The target is surface presentation of antigens protein SpaK from Pandoraea, possibly a single domain of it. The site combines helical surfaces with a strand and nearby loops, and the binder is a nanobody.

Target sequence: MNYDVATLVRNTLSMLGCDQQRVSDFDNHSTITLSFFRTPDINILEIDGNIWFHSIFDFRDFDEIKSRSNEIIKIMMTPYEWSLSRSIGLTAGNEQIEQLAVINPEYLNGRTNLCEALQDFYQHLKEIIQPS

Starting nanobody: QVQLVQSGGGLVQAGGSLRLSCAASVRGVYILDVGWYRQAPGKQRELVADINAGGGTNYADSGKGRFTISRDNAKNTVYLQMNRLKPEDTAVYYCHAEMILIGGSHAWGQGTQVTVSS

Co-folded model of the target and the binder:
């Protein structure tokens, strides 16, 4: 069964009570961005039939990141069944850090599953960027 | 579109307790983080406590040990139990939520006055 990923994401966000006008503005194969008050944006992308979650944030003080190595390793090793690789990835770029995950297609069949995956991705992102 | 409705503030004597409530105006909203902030006259708004979707909590030093944040996901409601209140706790208290919505969304409650008399 063919399934338009953009339609799946739009239907899921509509069921979350989003403004109908904002849902109708999603009309092409564009990135959907969730913006937050204290946490970097989460981008939802469709690439070659797969759903990606992707966030980019500025490079933190490298000495603070090094001092938190044990904590960061523990966060990075947390498994997520909804992730195709079972993990949420962290990659360094030029002056930025990227957090990403690819959604296991078996978890795209329900609004609740997508929301739970987004919740996990959000929490993972928040723990990476916050000292504790 | 989504509004947070607060209740539970008021006047209380030092040493007393209050419970603040913050409820989303519509059901079905997927709430990620909720926090309570406060702003005293002439001061910046400061975080008091927050709670994530999994129930993990964080408390500012000013209220640690006296304040308890909790959430009832079935009712889309978050509570702040404030015990052993002091005059310096006098402020307008605001709830804030991060939610899953198109374009990303967060909302502030309307604010509730808490006044602690000595």
């Amino acid at each position: 069964m063919n399934y338009d990923v953009a339609t799946l994401v739009r239907n899921t966000l509509s069921m979350l009570g989003c403004d109908q006008q904002r849902v109708s503005d999603f009309d092409n194969h564009s990135t959907i961005t969730l913006s937050f008050f204290r946490t970097p944006d989460i981008n939802i992308l469709e690439i070659d039939g797969n759903i990606w979650f992707h966030s980019i944030f500025d490079f933190r003080d490298f000495d603070e990141i090094k001092s938190r190595s044990n904590e960061i390793i523990k966060i990075m090793m947390t498994p997520y069944e909804w992730s195709l690789s079972r993990s949420i990835g962290l990659t360094a770029g030029n002056e930025q850090i990227e957090q990403l995950a690819v959604i296991n297609p078996e978890y795209l069949n329900g609004r609740t599953n997508l929301c739970e995956a987004l919740q996990d991705f959000y929490q993972h992102l928040k723990e990476i960027i916050q000292p504790s | 579109q989504v509004q947070l409705v607060q209740s539970g503030g008021g006047l209380v004597q030092a040493g007393g307790s209050l419970r603040l409530s913050c409820a989303a105006s519509v059901r079905g909203v997927y709430i990620l983080d909720v926090g309570w902030y406060r702003q005293a006259p002439g001061k910046q708004r400061e975080l008091v406590a927050d709670i994530n979707a999994g129930g993990g909590t964080n408390y500012a030093d000013s209220g640690k040990g006296r304040f308890t944040i909790s959430r009832d996901n079935a009712k889309n409601t978050v509570y702040l139990q404030m015990n052993r209140l002091k005059p310096e706790d006098t402020a307008v208290y605001y709830c804030h939520a991060e939610m899953i919505l198109i374009g990303g969304s967060h909302a502030w409650g309307q604010g509730t006055q808490v006044t602690v008399s000595s």

Numbering runs sequentially along each chain, without an antibody scheme. Every structure and outcome here is computed, and nothing is measured. Each round makes one swap in the incumbent, the best design so far.

## Round 1: G54->Y

What does G54->Y do in CDR2? The design ranks higher and becomes the incumbent. Glycine has no lasting contact, whereas tyrosine lies against target Q119 and Q123 and hydrogen-bonds to D120. A ring with a polar tip seems to suit this polar helix face.

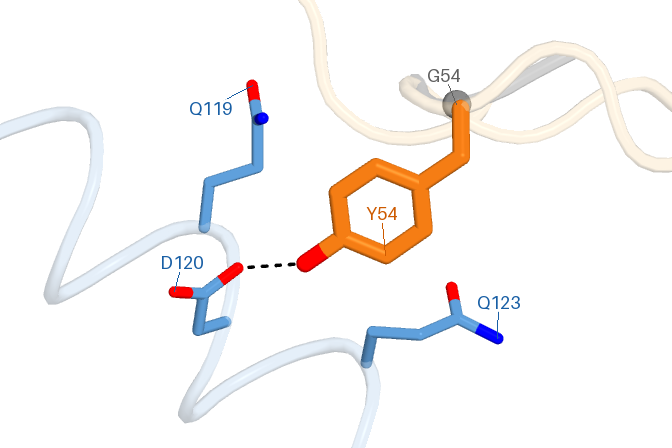
G54->Y beside target Q119, D120 and Q123, with the old side chain gray, the new one orange and target residues blue. In every panel, a dashed line is a polar contact in that particular model; a bond that most other predictions lack is treated as absent in the text.

## Round 2: S105->R

How does S105->R fare in CDR3? Predicted affinity decreases sharply. Serine rests against target S35 and F36 and hydrogen-bonds to the S35 backbone. With arginine, no reliable binding arrangement emerges, perhaps because a long, charged side chain cannot fit so close to the target's backbone.

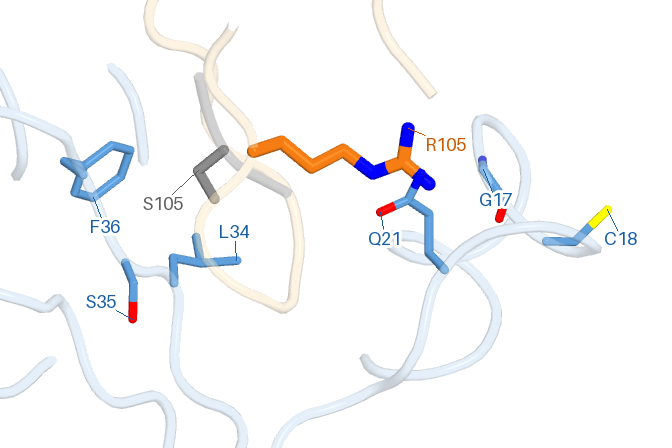
S105->R laid onto the earlier pose, near target L34, S35 and F36.

## Round 3: E98->D

What follows from E98->D in CDR3? Computed binding goes up, and the swap is kept. Aspartate retains packing with target F36 and Y122 and the hydrogen bond to the F37 backbone. It trades F37 packing and a bond to the R38 backbone for a hydrogen bond to Y122. The shorter acid may position its charge better.

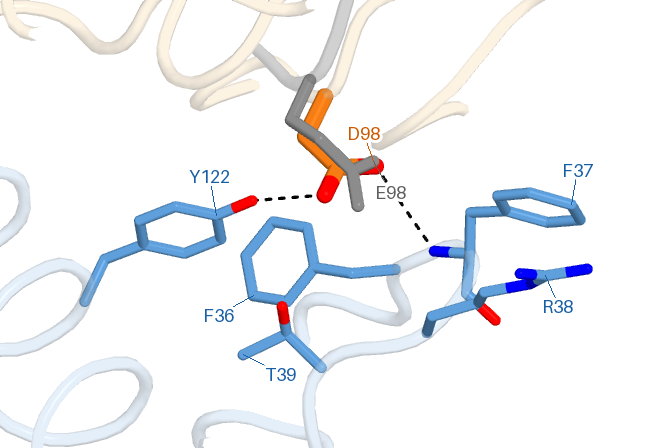
E98->D among target F36, F37, R38 and Y122.

## Round 4: Y54->F

What comes of Y54->F in CDR2? The variant ranks far lower. Tyrosine packs against target Q123 and hydrogen-bonds to D120, including its backbone, while the phenylalanine version has no dependable placement. Only the hydroxyl differs, so its hydrogen bonding probably matters.

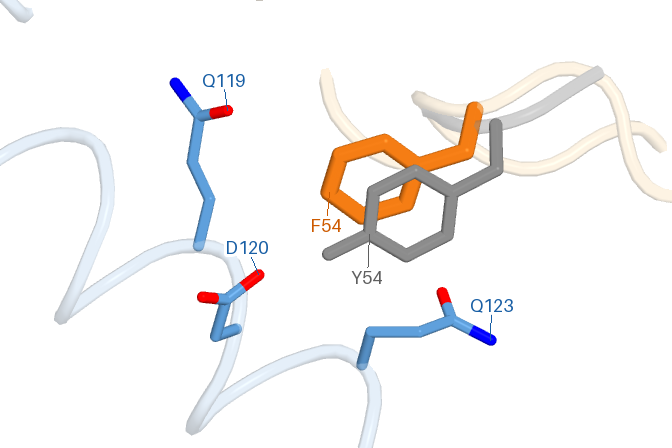
Y54->F beside target Q119, D120 and Q123.

## Round 5: N52->Y

And N52->Y, nearby in CDR2? It is predicted to bind much worse. Asparagine sits against target Q123, but with tyrosine the model cannot settle on a complex. The ring may be too large for this spot.

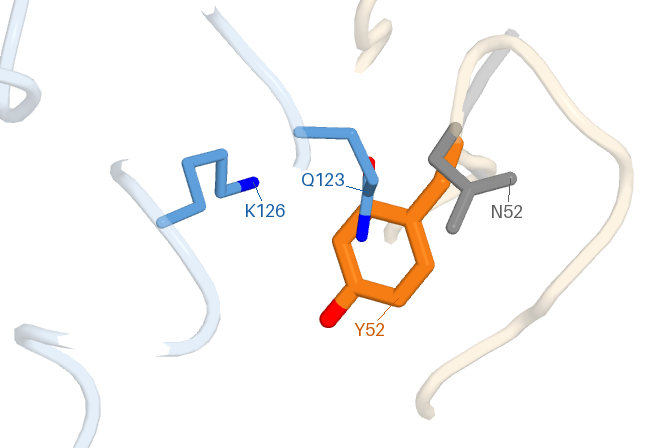
N52->Y laid onto the earlier pose, near target Q123 and K126.

## Round 6: S105->W

What happens with S105->W in CDR3? Computed binding goes down steeply. Tryptophan hydrogen-bonds to target S35 backbone to backbone, but loses serine's packing along L34, S35 and F36. Binder I102 also leaves target I32, although some contacts form elsewhere. Together with arginine, this suggests that position 105 has little room.

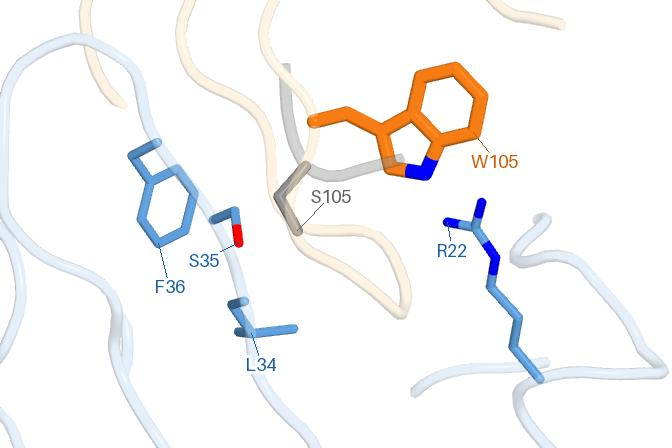
S105->W beside target R22, L34, S35 and F36.

## Round 7: Y30->R

Where does Y30->R in CDR1 place the design? It ranks far lower, with no trustworthy docking. Tyrosine lies across target R111, C115 and Q119. Arginine removes that flat surface and could bring positive charge near R111, and either effect might be responsible.

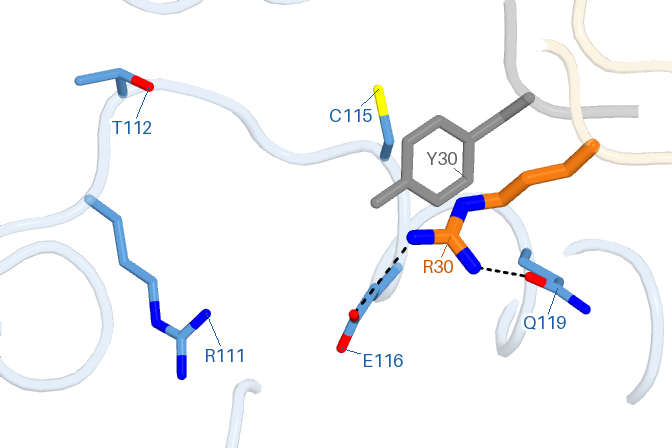
Y30->R near target R111, C115 and Q119.

## Round 8: M99->F

What is the effect of M99->F in CDR3? Predicted affinity holds about level, so the incumbent stays. Both side chains only graze target F36, which probably leaves the ring little to contribute. New contacts elsewhere, including a salt bridge from binder D50 to target R38, bring no clear gain.

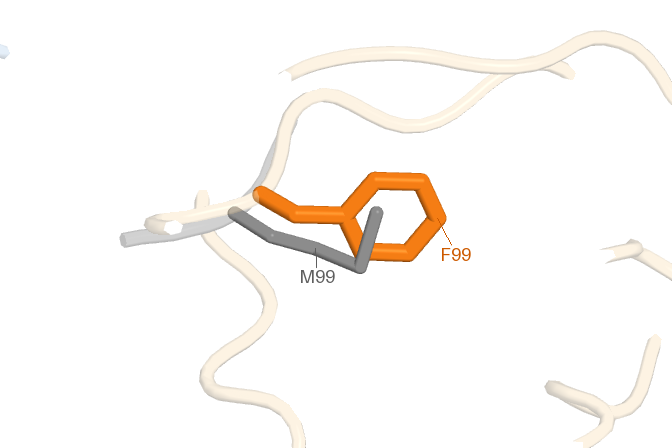
M99->F, with no target residue close enough to draw.

## Round 9: V26->F

How about V26->F in CDR1? The ranking is essentially unchanged, and the swap is set aside. Valine just brushes target L16, and phenylalanine packs against it. However, the backbone of binder G28 loses its hydrogen bond to target R111, so the effects may cancel.

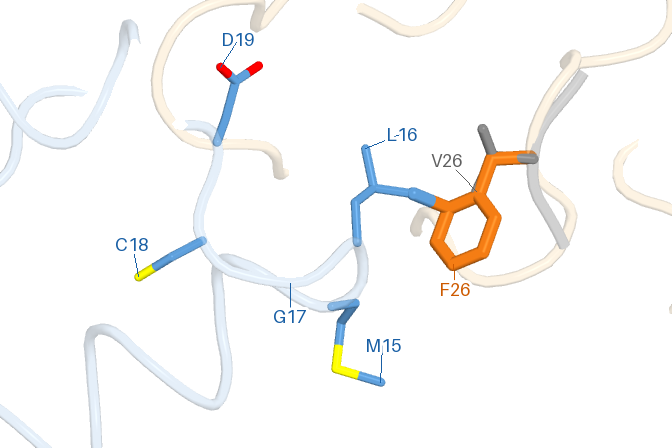
V26->F near target L16, G17 and C18.

## Round 10: H106->L

What does H106->L bring to CDR3? The swap is predicted to diminish binding greatly. Histidine nestles against target F36 and F37, while the leucine variant cannot be placed with confidence. These aromatic neighbors may favor a flat ring over a branched chain.

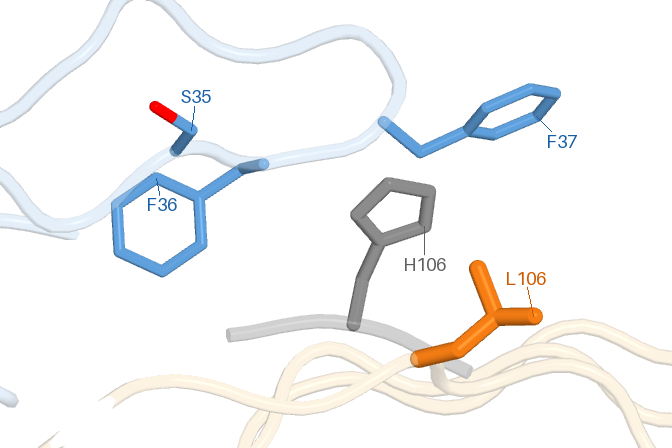
H106->L laid onto the earlier pose, near target S35, F36 and F37.

## Round 11: I102->V

What results from I102->V in CDR3? Computed binding stays about the same, leaving the incumbent in place. Valine preserves isoleucine's contacts with target L13 and I32 and also touches C18. This hydrophobic patch apparently accepts a smaller residue with similar branching.

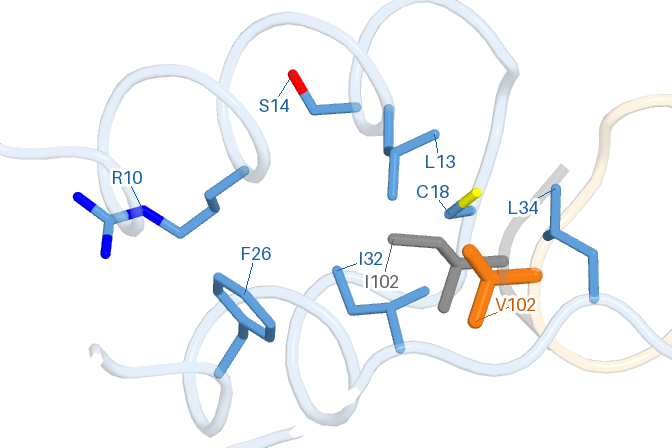
I102->V among target L13, C18, I32 and L34.

## Round 12: D33->H

How does D33->H play out in CDR1? Predicted affinity decreases. Histidine still packs against target Y122 and K126, but aspartate's salt bridge to K126 disappears, as does the bond from binder G28 to target R111. Losing the negative charge is plausibly part of the cost.

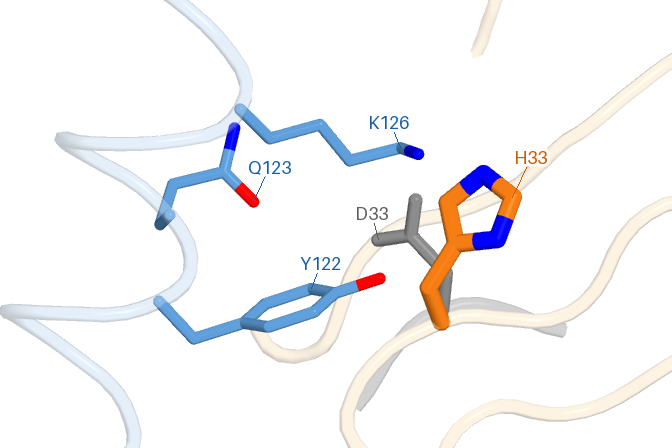
D33->H beside target Y122, Q123 and K126.

## Round 13: D33->E

And D33->E at the same position? It ranks lower. Glutamate keeps the salt bridge to target K126 and the contact with Y122, yet no longer packs against K126. Binder G28 again lets go of target R111. Charge alone seems insufficient, so side-chain length probably matters too.

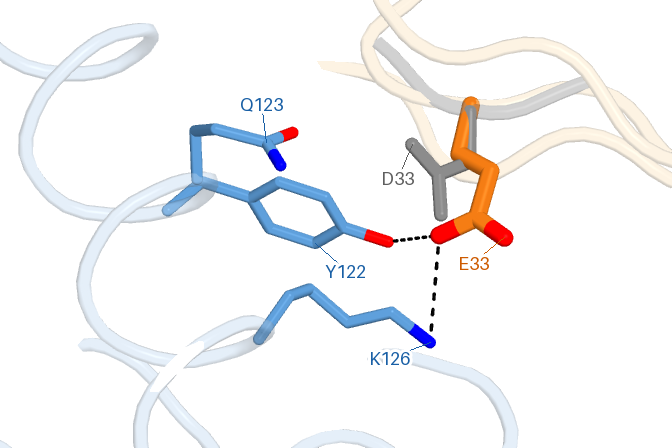
D33->E beside target Y122, Q123 and K126.

## Round 14: I102->L

What does I102->L do in CDR3? The design is predicted to bind far worse. Leucine keeps target I32 but exchanges L13 for C18, R22 and L34. Binder I100 shifts from target C115 to L16, and binder G28 and Y54 lose hydrogen bonds. Isoleucine and valine both branch next to the backbone, and leucine's more distant branch may unsettle the fit.

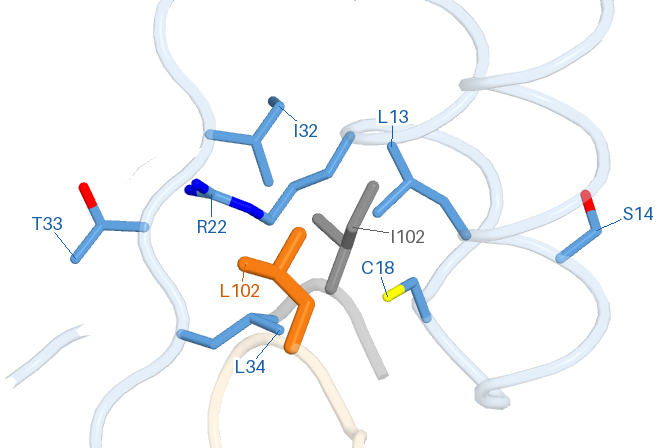
I102->L among target L13, C18, R22, I32 and L34.

## Round 15: H106->V

How does H106->V fare in CDR3? Computed binding goes down heavily. No credible complex replaces the one in which histidine meets target F36 and F37. As with leucine, an aliphatic side chain seems a poor substitute for the ring's shape or polarity.

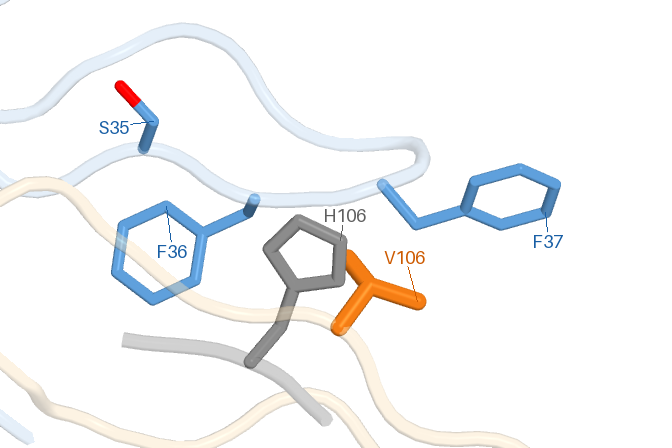
H106->V laid onto the earlier pose, near target S35, F36 and F37.

## Round 16: G104->Q

What follows from G104->Q in CDR3? It is predicted to boost binding and joins the incumbent. Neither residue holds a steady contact with the target, so direct contacts do not explain the gain. Elsewhere, target R38 gains a salt bridge from binder D33 and a hydrogen bond from binder Y37, while binder H106 leaves target F36. An effect on loop shape is possible, but the same R38 contacts appear in round 11 without benefit.

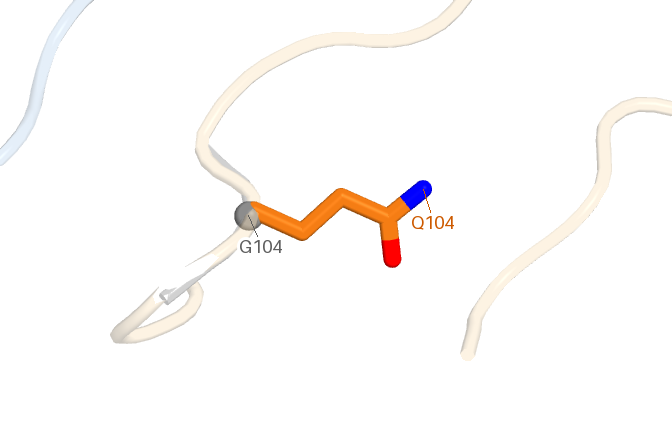
G104->Q, with no target residue close enough to draw.

## Round 17: D33->L

What comes of D33->L in CDR1? The variant ranks lower. Aspartate now forms salt bridges with target R38 and K126, whereas leucine touches only Y122. Binder Y37 and D50 also lose contacts with target R38. All three replacements suggest that this spot prefers a short acid.

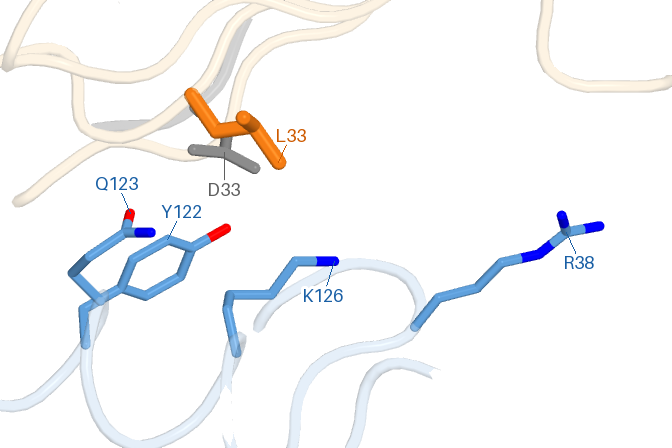
D33->L beside target R38, Y122 and K126.

## Round 18: V26->Q

What happens with V26->Q in CDR1? Predicted affinity is about unchanged, and the swap is not kept. Valine has no persistent contact here, and glutamine merely skims target L16 and G17. As phenylalanine also suggests, this peripheral position seems tolerant.

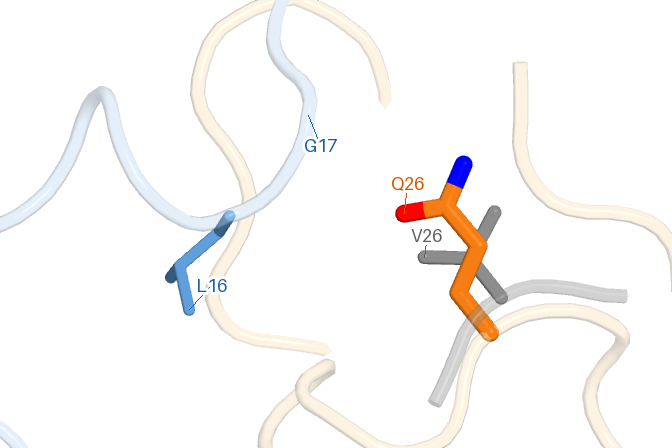
V26->Q near target L16 and G17.

## What the target wants

The best design carries G54->Y, E98->D and G104->Q. It ranks far higher than the start, with a confidently predicted interface.

Final nanobody: QVQLVQSGGGLVQAGGSLRLSCAASVRGVYILDVGWYRQAPGKQRELVADINAYGGTNYADSGKGRFTISRDNAKNTVYLQMNRLKPEDTAVYYCHADMILIGQSHAWGQGTQVTVSS

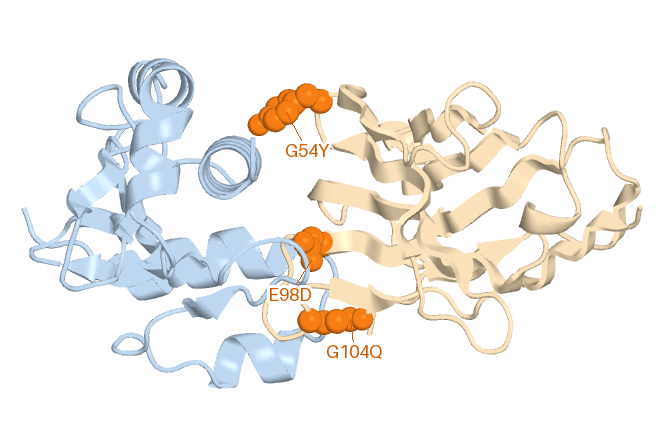
The final complex, with the target pale blue, the binder pale orange and side chains that differ from the start as orange spheres.

Along the target's helix, the predictions favor tyrosine at binder position 30, against C115 and Q119, and at 54, with its hydroxyl available to D120. Compact binder N52 suits target Q123. Short acids are favored at binder 33, between target R38 and K126, and at 98, which bonds to the target's loop backbone and Y122.

In CDR3, the predictions favor isoleucine or valine at 102 against target L13 and I32, small serine at 105 beside target S35, and histidine at 106 against target F37. Glutamine at 104 is favored for unclear reasons. Binder L32, Y37, D50, H96, I100 and W108 also contribute contacts but are untested, while positions 26 and 99 tolerate the swaps tried.

The predictions argue against bulky side chains at binder 52 or 105, arginine at 30, removing the hydroxyl at 54, leucine at 102, aliphatic residues at 106, and lengthening or neutralizing the acid at 33.